User: How does this nanobody sit on its target, a bacterial STAS/SEC14 domain-containing protein?

Target: MLEILDSRDDVIAIKMSHKITGADLETTMDCLVEALAKHEIIHVFVETEAIDGIEISALPSHMARAMPLFGKLDRFGRVAVVADQAWVRLESRLESALLPNISYRAYTPEEREQALAWACGISP

Starting nanobody: QVQLQESGGGLVQAGGSLRLSCAASGSISSFDFMGWYRQAPGKQREFVAISLLDLTEYAGSVKGRFTISRDNAKNTVYLQMNSLEPEDTAVYYCNVRIGLVQYWGQGTQVTVSA

Predicted starting complex, target first:
Amino acid sequence: MLEILDSRDDVIAIKMSHKITGADLETTMDCLVEALAKHEIIHVFVETEAIDGIEISALPSHMARAMPLFGKLDRFGRVAVVADQAWVRLESRLESALLPNISYRAYTPEEREQALAWACGISP
Amino acid sequence: QVQLQESGGGLVQAGGSLRLSCAASGSISSFDFMGWYRQAPGKQREFVAISLLDLTEYAGSVKGRFTISRDNAKNTVYLQMNSLEPEDTAVYYCNVRIGLVQYWGQGTQVTVSA
Repeated sequence: MLEILDSRDDVIAIKMSHKITGADLETTMDCLVEALAKHEIIHVFVETEAIDGIEISALPSHMARAMPLFGKLDRFGRVAVVADQAWVRLESRLESALLPNISYRAYTPEEREQALAWACGISP
Repeated sequence: QVQLQESGGGLVQAGGSLRLSCAASGSISSFDFMGWYRQAPGKQREFVAISLLDLTEYAGSVKGRFTISRDNAKNTVYLQMNSLEPEDTAVYYCNVRIGLVQYWGQGTQVTVSA
């Protein structure tokens, strides 16, 4: 399940929960492509809750659409991940170490407001 | 498929120590998650500790007392449990996560007497 959250025009804010569908992945990608068309740098706030599956049949087309973004990593400033699951937070910490050009931070649900403020550039 | 075999559980007095081991069969990468969960009688299974490469995270209730470690050459994860309390009494489960797929062991009983 995907929920688009209200945020600044240059901040993509979403919540993902339970099973992620192909439509969820398409909608997320549409938001990213649209924001990149309007802004030189975009930021991301992702909230995850009880992730327990992804529609595997959608992965090939999603990866094909996502691949060009790996050539545009300098177009991403701050990425905040708020996750209730420890494996998601640990994966985000690994990504932070592997992608030094992106400011990648992982947060617990209790830190949600702090994460949102940081992603929006309101606090350090 | 991955199969998991836990060992090292048992009965111990409060303040004591135990070391749990979990050997995994099958293909596991150092980029896959290995970890420990526990379930006390009448409660839901809860997170204890997780490892990915050199990164670790602990549940707040065990931080500073429990240490997760990993031997990737042997596909084995360990949980060193020190300063055990009666509240640590539970069945401890080994977990391996490869992408979104999870594998679980059969569990090993840990009992901490007052």

Expert: The structures, and every gain, loss or tie, are computed estimates rather than measurements. Numbering is sequential along each chain, with no antibody scheme.

The nanobody covers a largely hydrophobic helical face. Its Phe33 in CDR1 and Ile50 in CDR2 rest on target Trp87 and Leu90, while framework Phe47 meets target Ala86. Binder Leu52, Leu53 and Leu55 gather around target Leu94. Also in CDR2, Thr56 makes a backbone hydrogen bond to target Arg93, and Glu57 a salt bridge with target Arg89. From CDR3, Arg97 and Leu100 lean on target Trp87.

User: How does I50P/L52Y stack up against the starting design?

Expert: Far behind it in predicted binding. Binder Ile50 and Leu52 originally cover target Trp87, Leu90 and Leu94, but this design has no reliable pose. Proline may distort the base of CDR2, or tyrosine may crowd the helix.

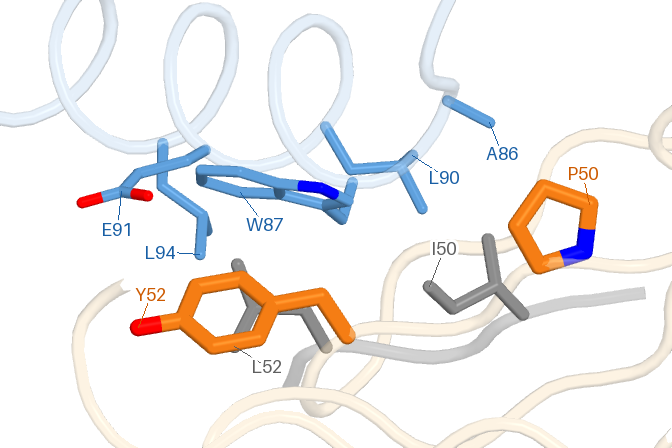
I50P/L52Y, with old side chains gray, new ones orange, and target residues including Trp87, Leu90 and Leu94 blue. Dashes in these pictures mark polar contacts in a single prediction; the description keeps to bonds found in a majority of the models.

User: Evaluate I50L/L100W against the starting design.

Expert: It is predicted to outperform it and becomes the current lead, carrying both mutations forward. Binder Leu50 keeps target Trp87 and Leu90 and adds Ala86. Binder Trp100 retains leucine's contacts with target Gly53, Ile54 and Trp87 and reaches Ile51 in the target's loop. Fuller hydrophobic coverage plausibly helps, though neither mutation can be credited alone.

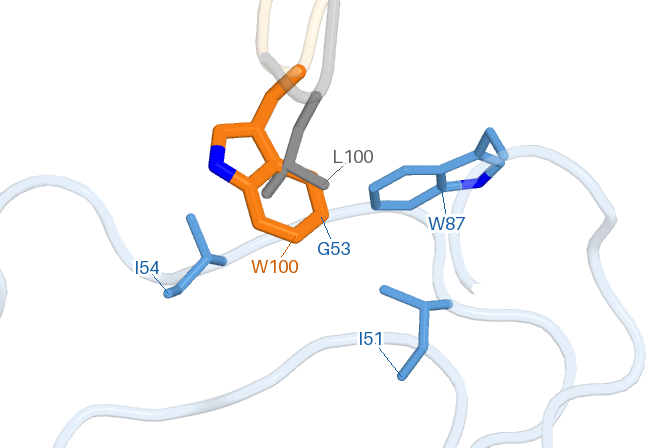
L100W beside target Ile51, Gly53, Ile54 and Trp87.

User: Does F33V/E57Q leave affinity intact?

Expert: No, predicted affinity drops sharply. In the current lead, Phe33 covers target Trp87 and Leu90, and Glu57 pairs with target Arg89 and Arg93. No dependable pose emerges, so blaming valine's smaller surface or glutamine's missing charge is only inference.

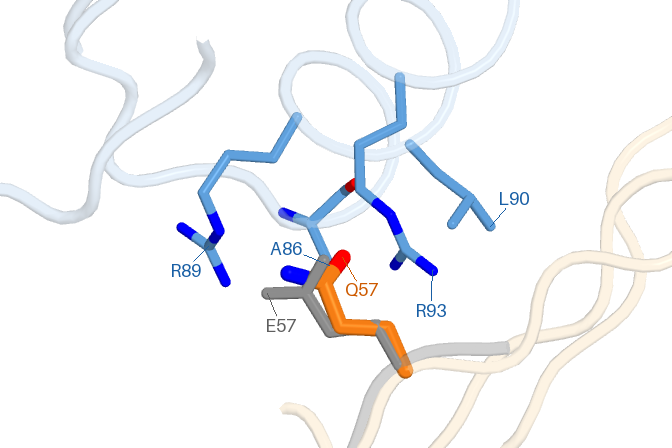
E57Q laid onto the earlier design's pose, near target Arg89 and Arg93.

User: Briefly, what does F33N/R97A do to binding?

Expert: It greatly impairs predicted binding. Both original side chains lie against target Trp87. The design cannot be placed with confidence, but a polar asparagine and a short alanine would probably leave that ring poorly covered.

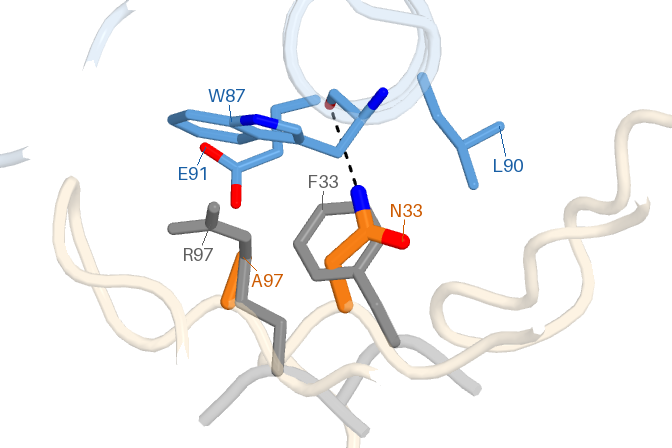
F33N/R97A with target Trp87, Leu90 and Glu91.

User: With L50R/S51G, is binding tightened or loosened?

Expert: Much loosened, by the look of the prediction. Binder Leu50 nestles among target Ala86, Trp87 and Leu90, while Ser51 only grazes Leu90. The new arrangement is uncertain; arginine may bury a charge in this greasy patch, and glycine may slacken CDR2.

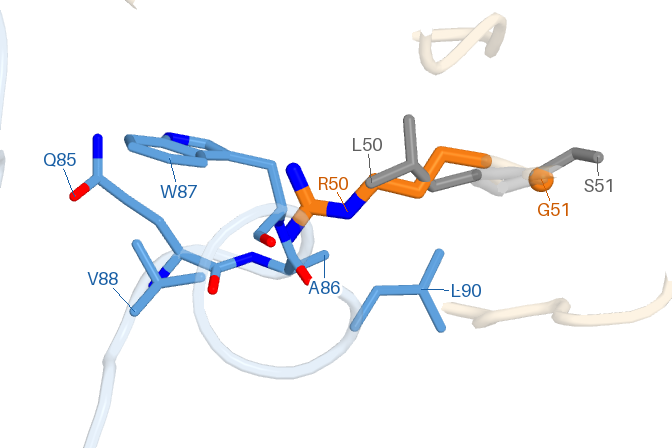
L50R/S51G laid onto the earlier design's pose, near target Ala86, Trp87 and Leu90.

User: How does F33I/L50I compare with the current lead?

Expert: Roughly level in the predictions, so the lead stays. Binder Ile50 touches the same target residues as leucine. Ile33 keeps target Trp87 but trades Leu90 for Glu91, and binder Glu57 loses its bridge to target Arg93. Together, these hydrophobic replacements appear tolerable.

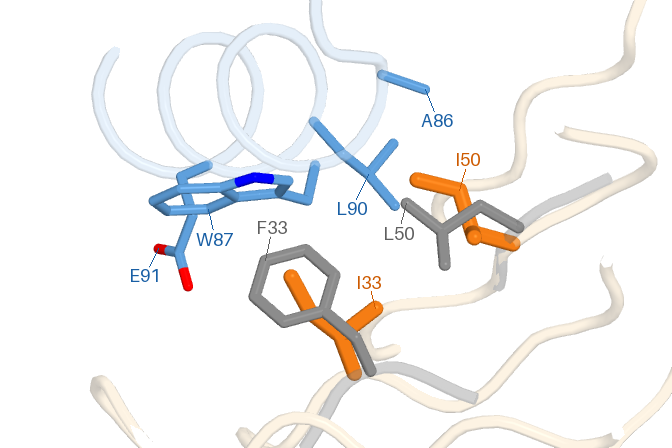
F33I/L50I with target Ala86, Trp87, Leu90 and Glu91.

User: Evaluate L50G/R97L against the current lead.

Expert: It is expected to underperform. Binder Leu97 still meets target Trp87, but Gly50 gives up target Ala86 and Trp87 and scarcely reaches Leu90. Nearby contacts shift, and binder Glu57 loses its bridge to target Arg93. A gap left by removing leucine is a plausible cause.

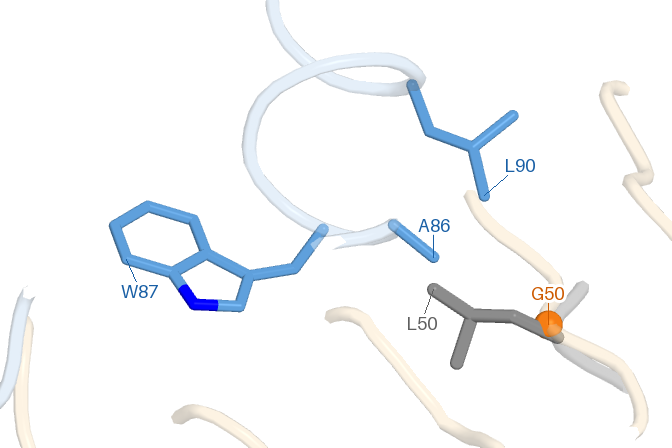
L50G beside target Ala86, Trp87 and Leu90.

User: Does affinity hold up with S51G/L52F?

Expert: No, computed affinity drops. Binder Phe52 meets target Leu90 and Leu94 as leucine does, and position 51 stays marginal. Binder Glu57 loses its bridge to target Arg93, but that also happens in the level F33I/L50I design, so the contacts leave this drop largely unexplained.

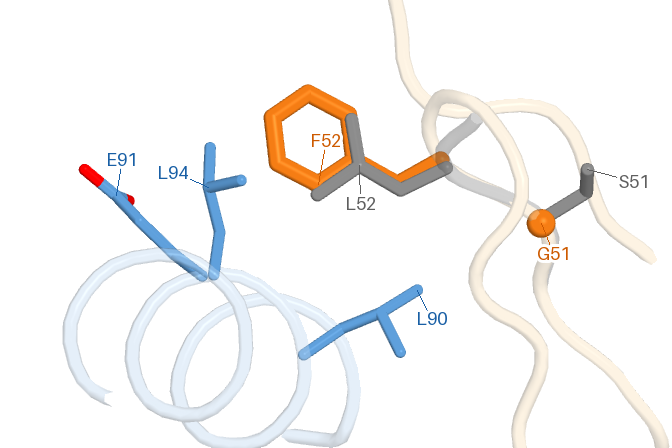
S51G/L52F with target Leu90, Glu91 and Leu94.

User: In brief, T56S/R97V and binding?

Expert: Predicted binding is severely impaired, with no trustworthy pose. Serine could in principle keep Thr56's backbone hydrogen bond to target Arg93, while valine may be too short to replace Arg97 along target Trp87. Their effects cannot be separated here.

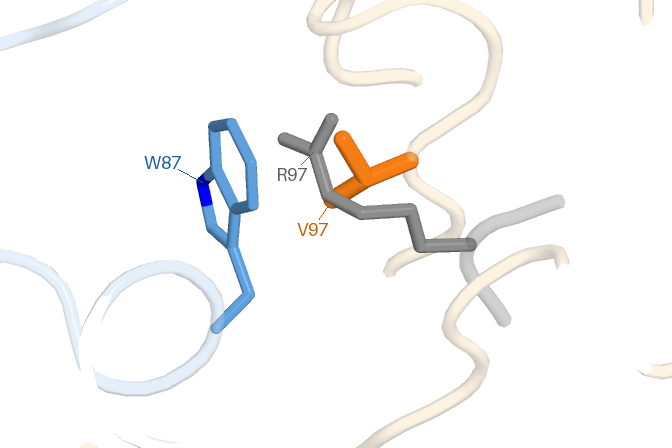
R97V beside target Trp87.

User: Does L55H/T56D tighten or loosen binding?

Expert: It loosens it greatly, as modelled. Binder Leu55 spans target Leu90, Arg93 and Leu94, whereas histidine keeps only Leu90. Binder Asp56 preserves the backbone hydrogen bond, but Glu57 no longer lies snugly against target Arg89. The pair seems to fit this edge of the helix poorly.

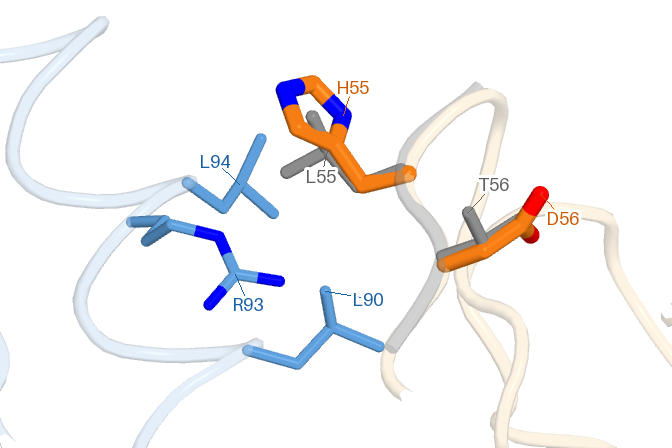
L55H/T56D with target Leu90, Arg93 and Leu94.

User: Where does L52I/W100V stand against the current lead?

Expert: Far behind in predicted binding. Binder Ile52 keeps target Leu90 but loses Leu94. Val100 holds only target Ile54, surrendering tryptophan's contacts with target Ile51, Gly53 and Trp87. Both new side chains branch close to the backbone and probably lack the reach needed here.

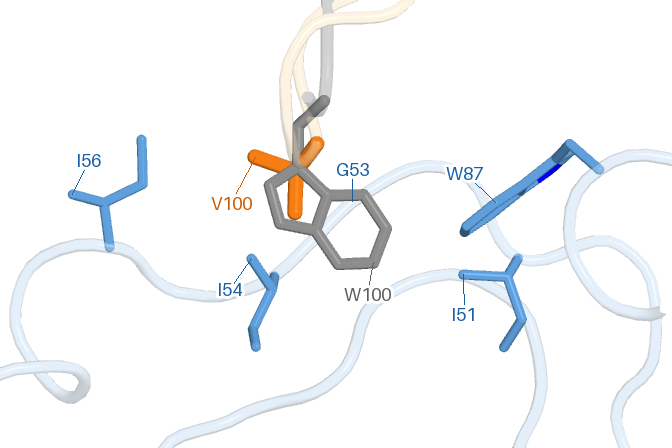
W100V with target Ile51, Gly53, Ile54, Ile56 and Trp87.

User: Assess L55T/E57D against the current lead.

Expert: It is predicted to underperform badly. Binder Asp57 still pairs with both target arginines and touches Leu90. However, Thr55 merely brushes target Leu90, losing Arg93 and Leu94, and binder Thr56 loses its hydrogen bond. Keeping the salt bridges is apparently insufficient when neighbouring contacts give way.

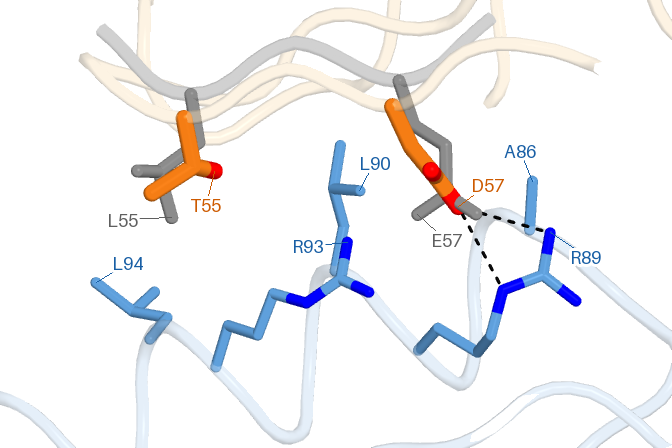
L55T/E57D near target Arg89, Leu90, Arg93 and Leu94.

User: Does L50M/R97L preserve affinity?

Expert: No, expected affinity falls steeply. Binder Leu50 and Arg97 both normally meet target Trp87, and this design finds no convincing pose. Methionine may fit poorly despite being hydrophobic, since R97L paired with glycine at position 50 suffers less.

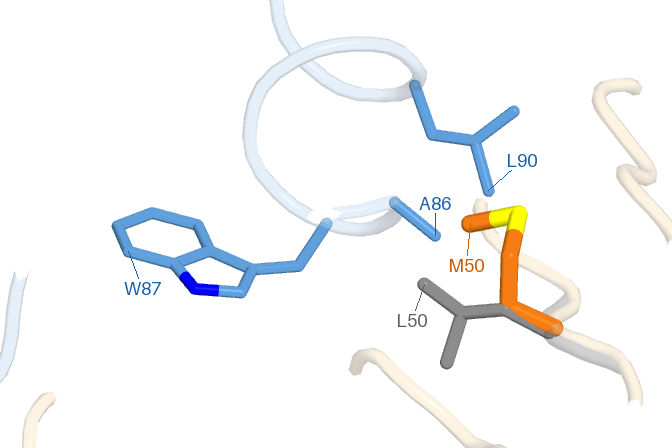
L50M laid onto the earlier design's pose, beside target Ala86, Trp87 and Leu90.

User: Briefly, how does S30A/L55D affect binding?

Expert: It improves predicted binding, and both mutations join the current lead. Binder Asp55 keeps target Leu90, gives up Leu94 and turns leucine's contact with Arg93 into a salt bridge. Binder Glu57 gains packing against target Leu90 and Arg93, while binder Leu53 leaves Leu94. Position 30 makes no steady contact either way, so the new charge pairing is the likelier explanation, though it is never tested alone.

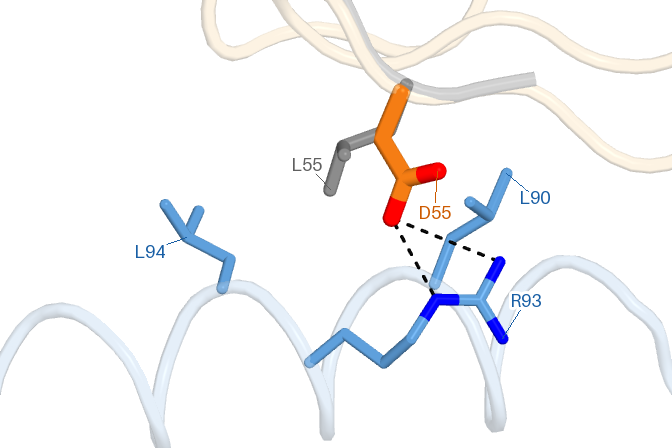
L55D beside target Leu90, Arg93 and Leu94.

User: With L52I/R97S, is binding tighter or looser?

Expert: Far looser, according to the prediction. Binder Leu52 covers target Leu90 and Leu94, and Arg97 flanks target Trp87. Without a reliable new pose, thinner packing at both spots is only a guess.

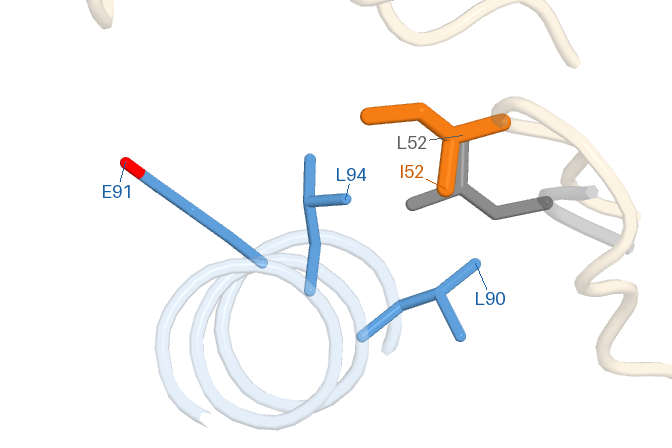
L52I with target Leu90, Glu91 and Leu94.

User: How does F33I/S51N stack up against the current lead?

Expert: Ahead in predicted binding, so it takes over as the current lead. Binder Ile33 meets target Trp87, Leu90 and Glu91, just as Phe33 does in the preceding lead, and Asn51, like serine, only skims target Leu90. Binder Leu52 gains target Glu91, while Glu57 loses packing against target Arg89 but keeps the salt bridge. These small shifts do not clearly explain the gain.

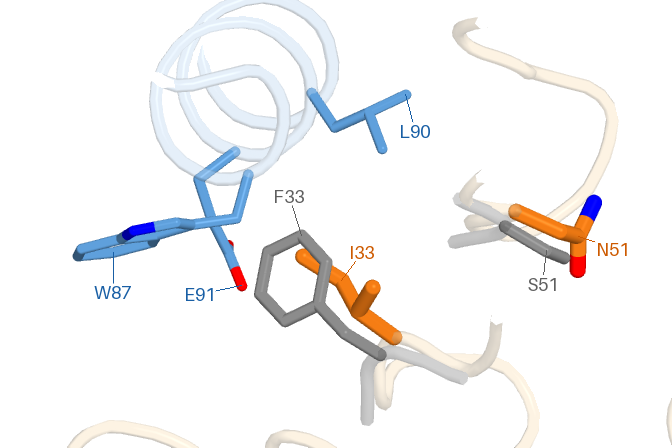
F33I/S51N with target Trp87, Leu90 and Glu91.

User: Which design is best overall?

Expert: The one carrying S30A/F33I/I50L/S51N/L55D/L100W. It has a confidently modelled interface and is predicted to bind far better than the start.

Its sequence: QVQLQESGGGLVQAGGSLRLSCAASGSISAFDIMGWYRQAPGKQREFVALNLLDDTEYAGSVKGRFTISRDNAKNTVYLQMNSLEPEDTAVYYCNVRIGWVQYWGQGTQVTVSA

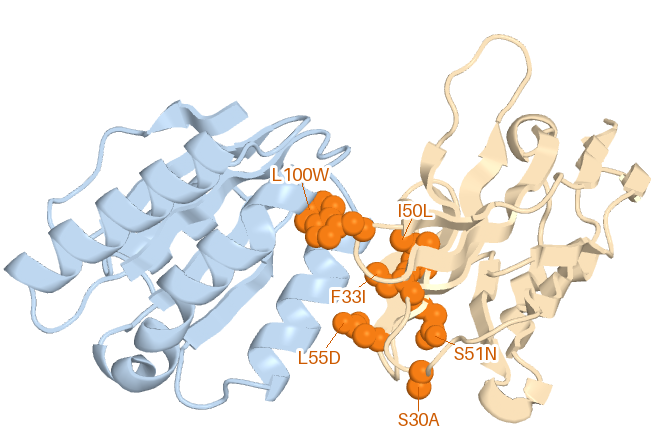
The whole final complex, with the target pale blue, the binder pale orange and side chains that differ from the start as orange spheres.

User: What does this target want from a binder?

Expert: The predictions favor well-fitted hydrophobic side chains over target Trp87, Leu90 and Leu94. On the binder, that means isoleucine or phenylalanine at 33, leucine or isoleucine at 50, and leucine at 52. They also favor a large tryptophan at 100, spanning the target's loop and Trp87, with binder Arg97 against the same ring. At the edge, they favor acidic binder residues, Asp55 and Glu57, facing the target's Arg89 and Arg93 pair.

They disfavor designs with proline, glycine, arginine or methionine at 50, valine or asparagine at 33, aromatics or isoleucine at 52, histidine or threonine at 55, or valine at 100. Every design replacing Thr56, Glu57 or Arg97 also falls behind. Because the mutations come in pairs, each single-position preference remains an inference.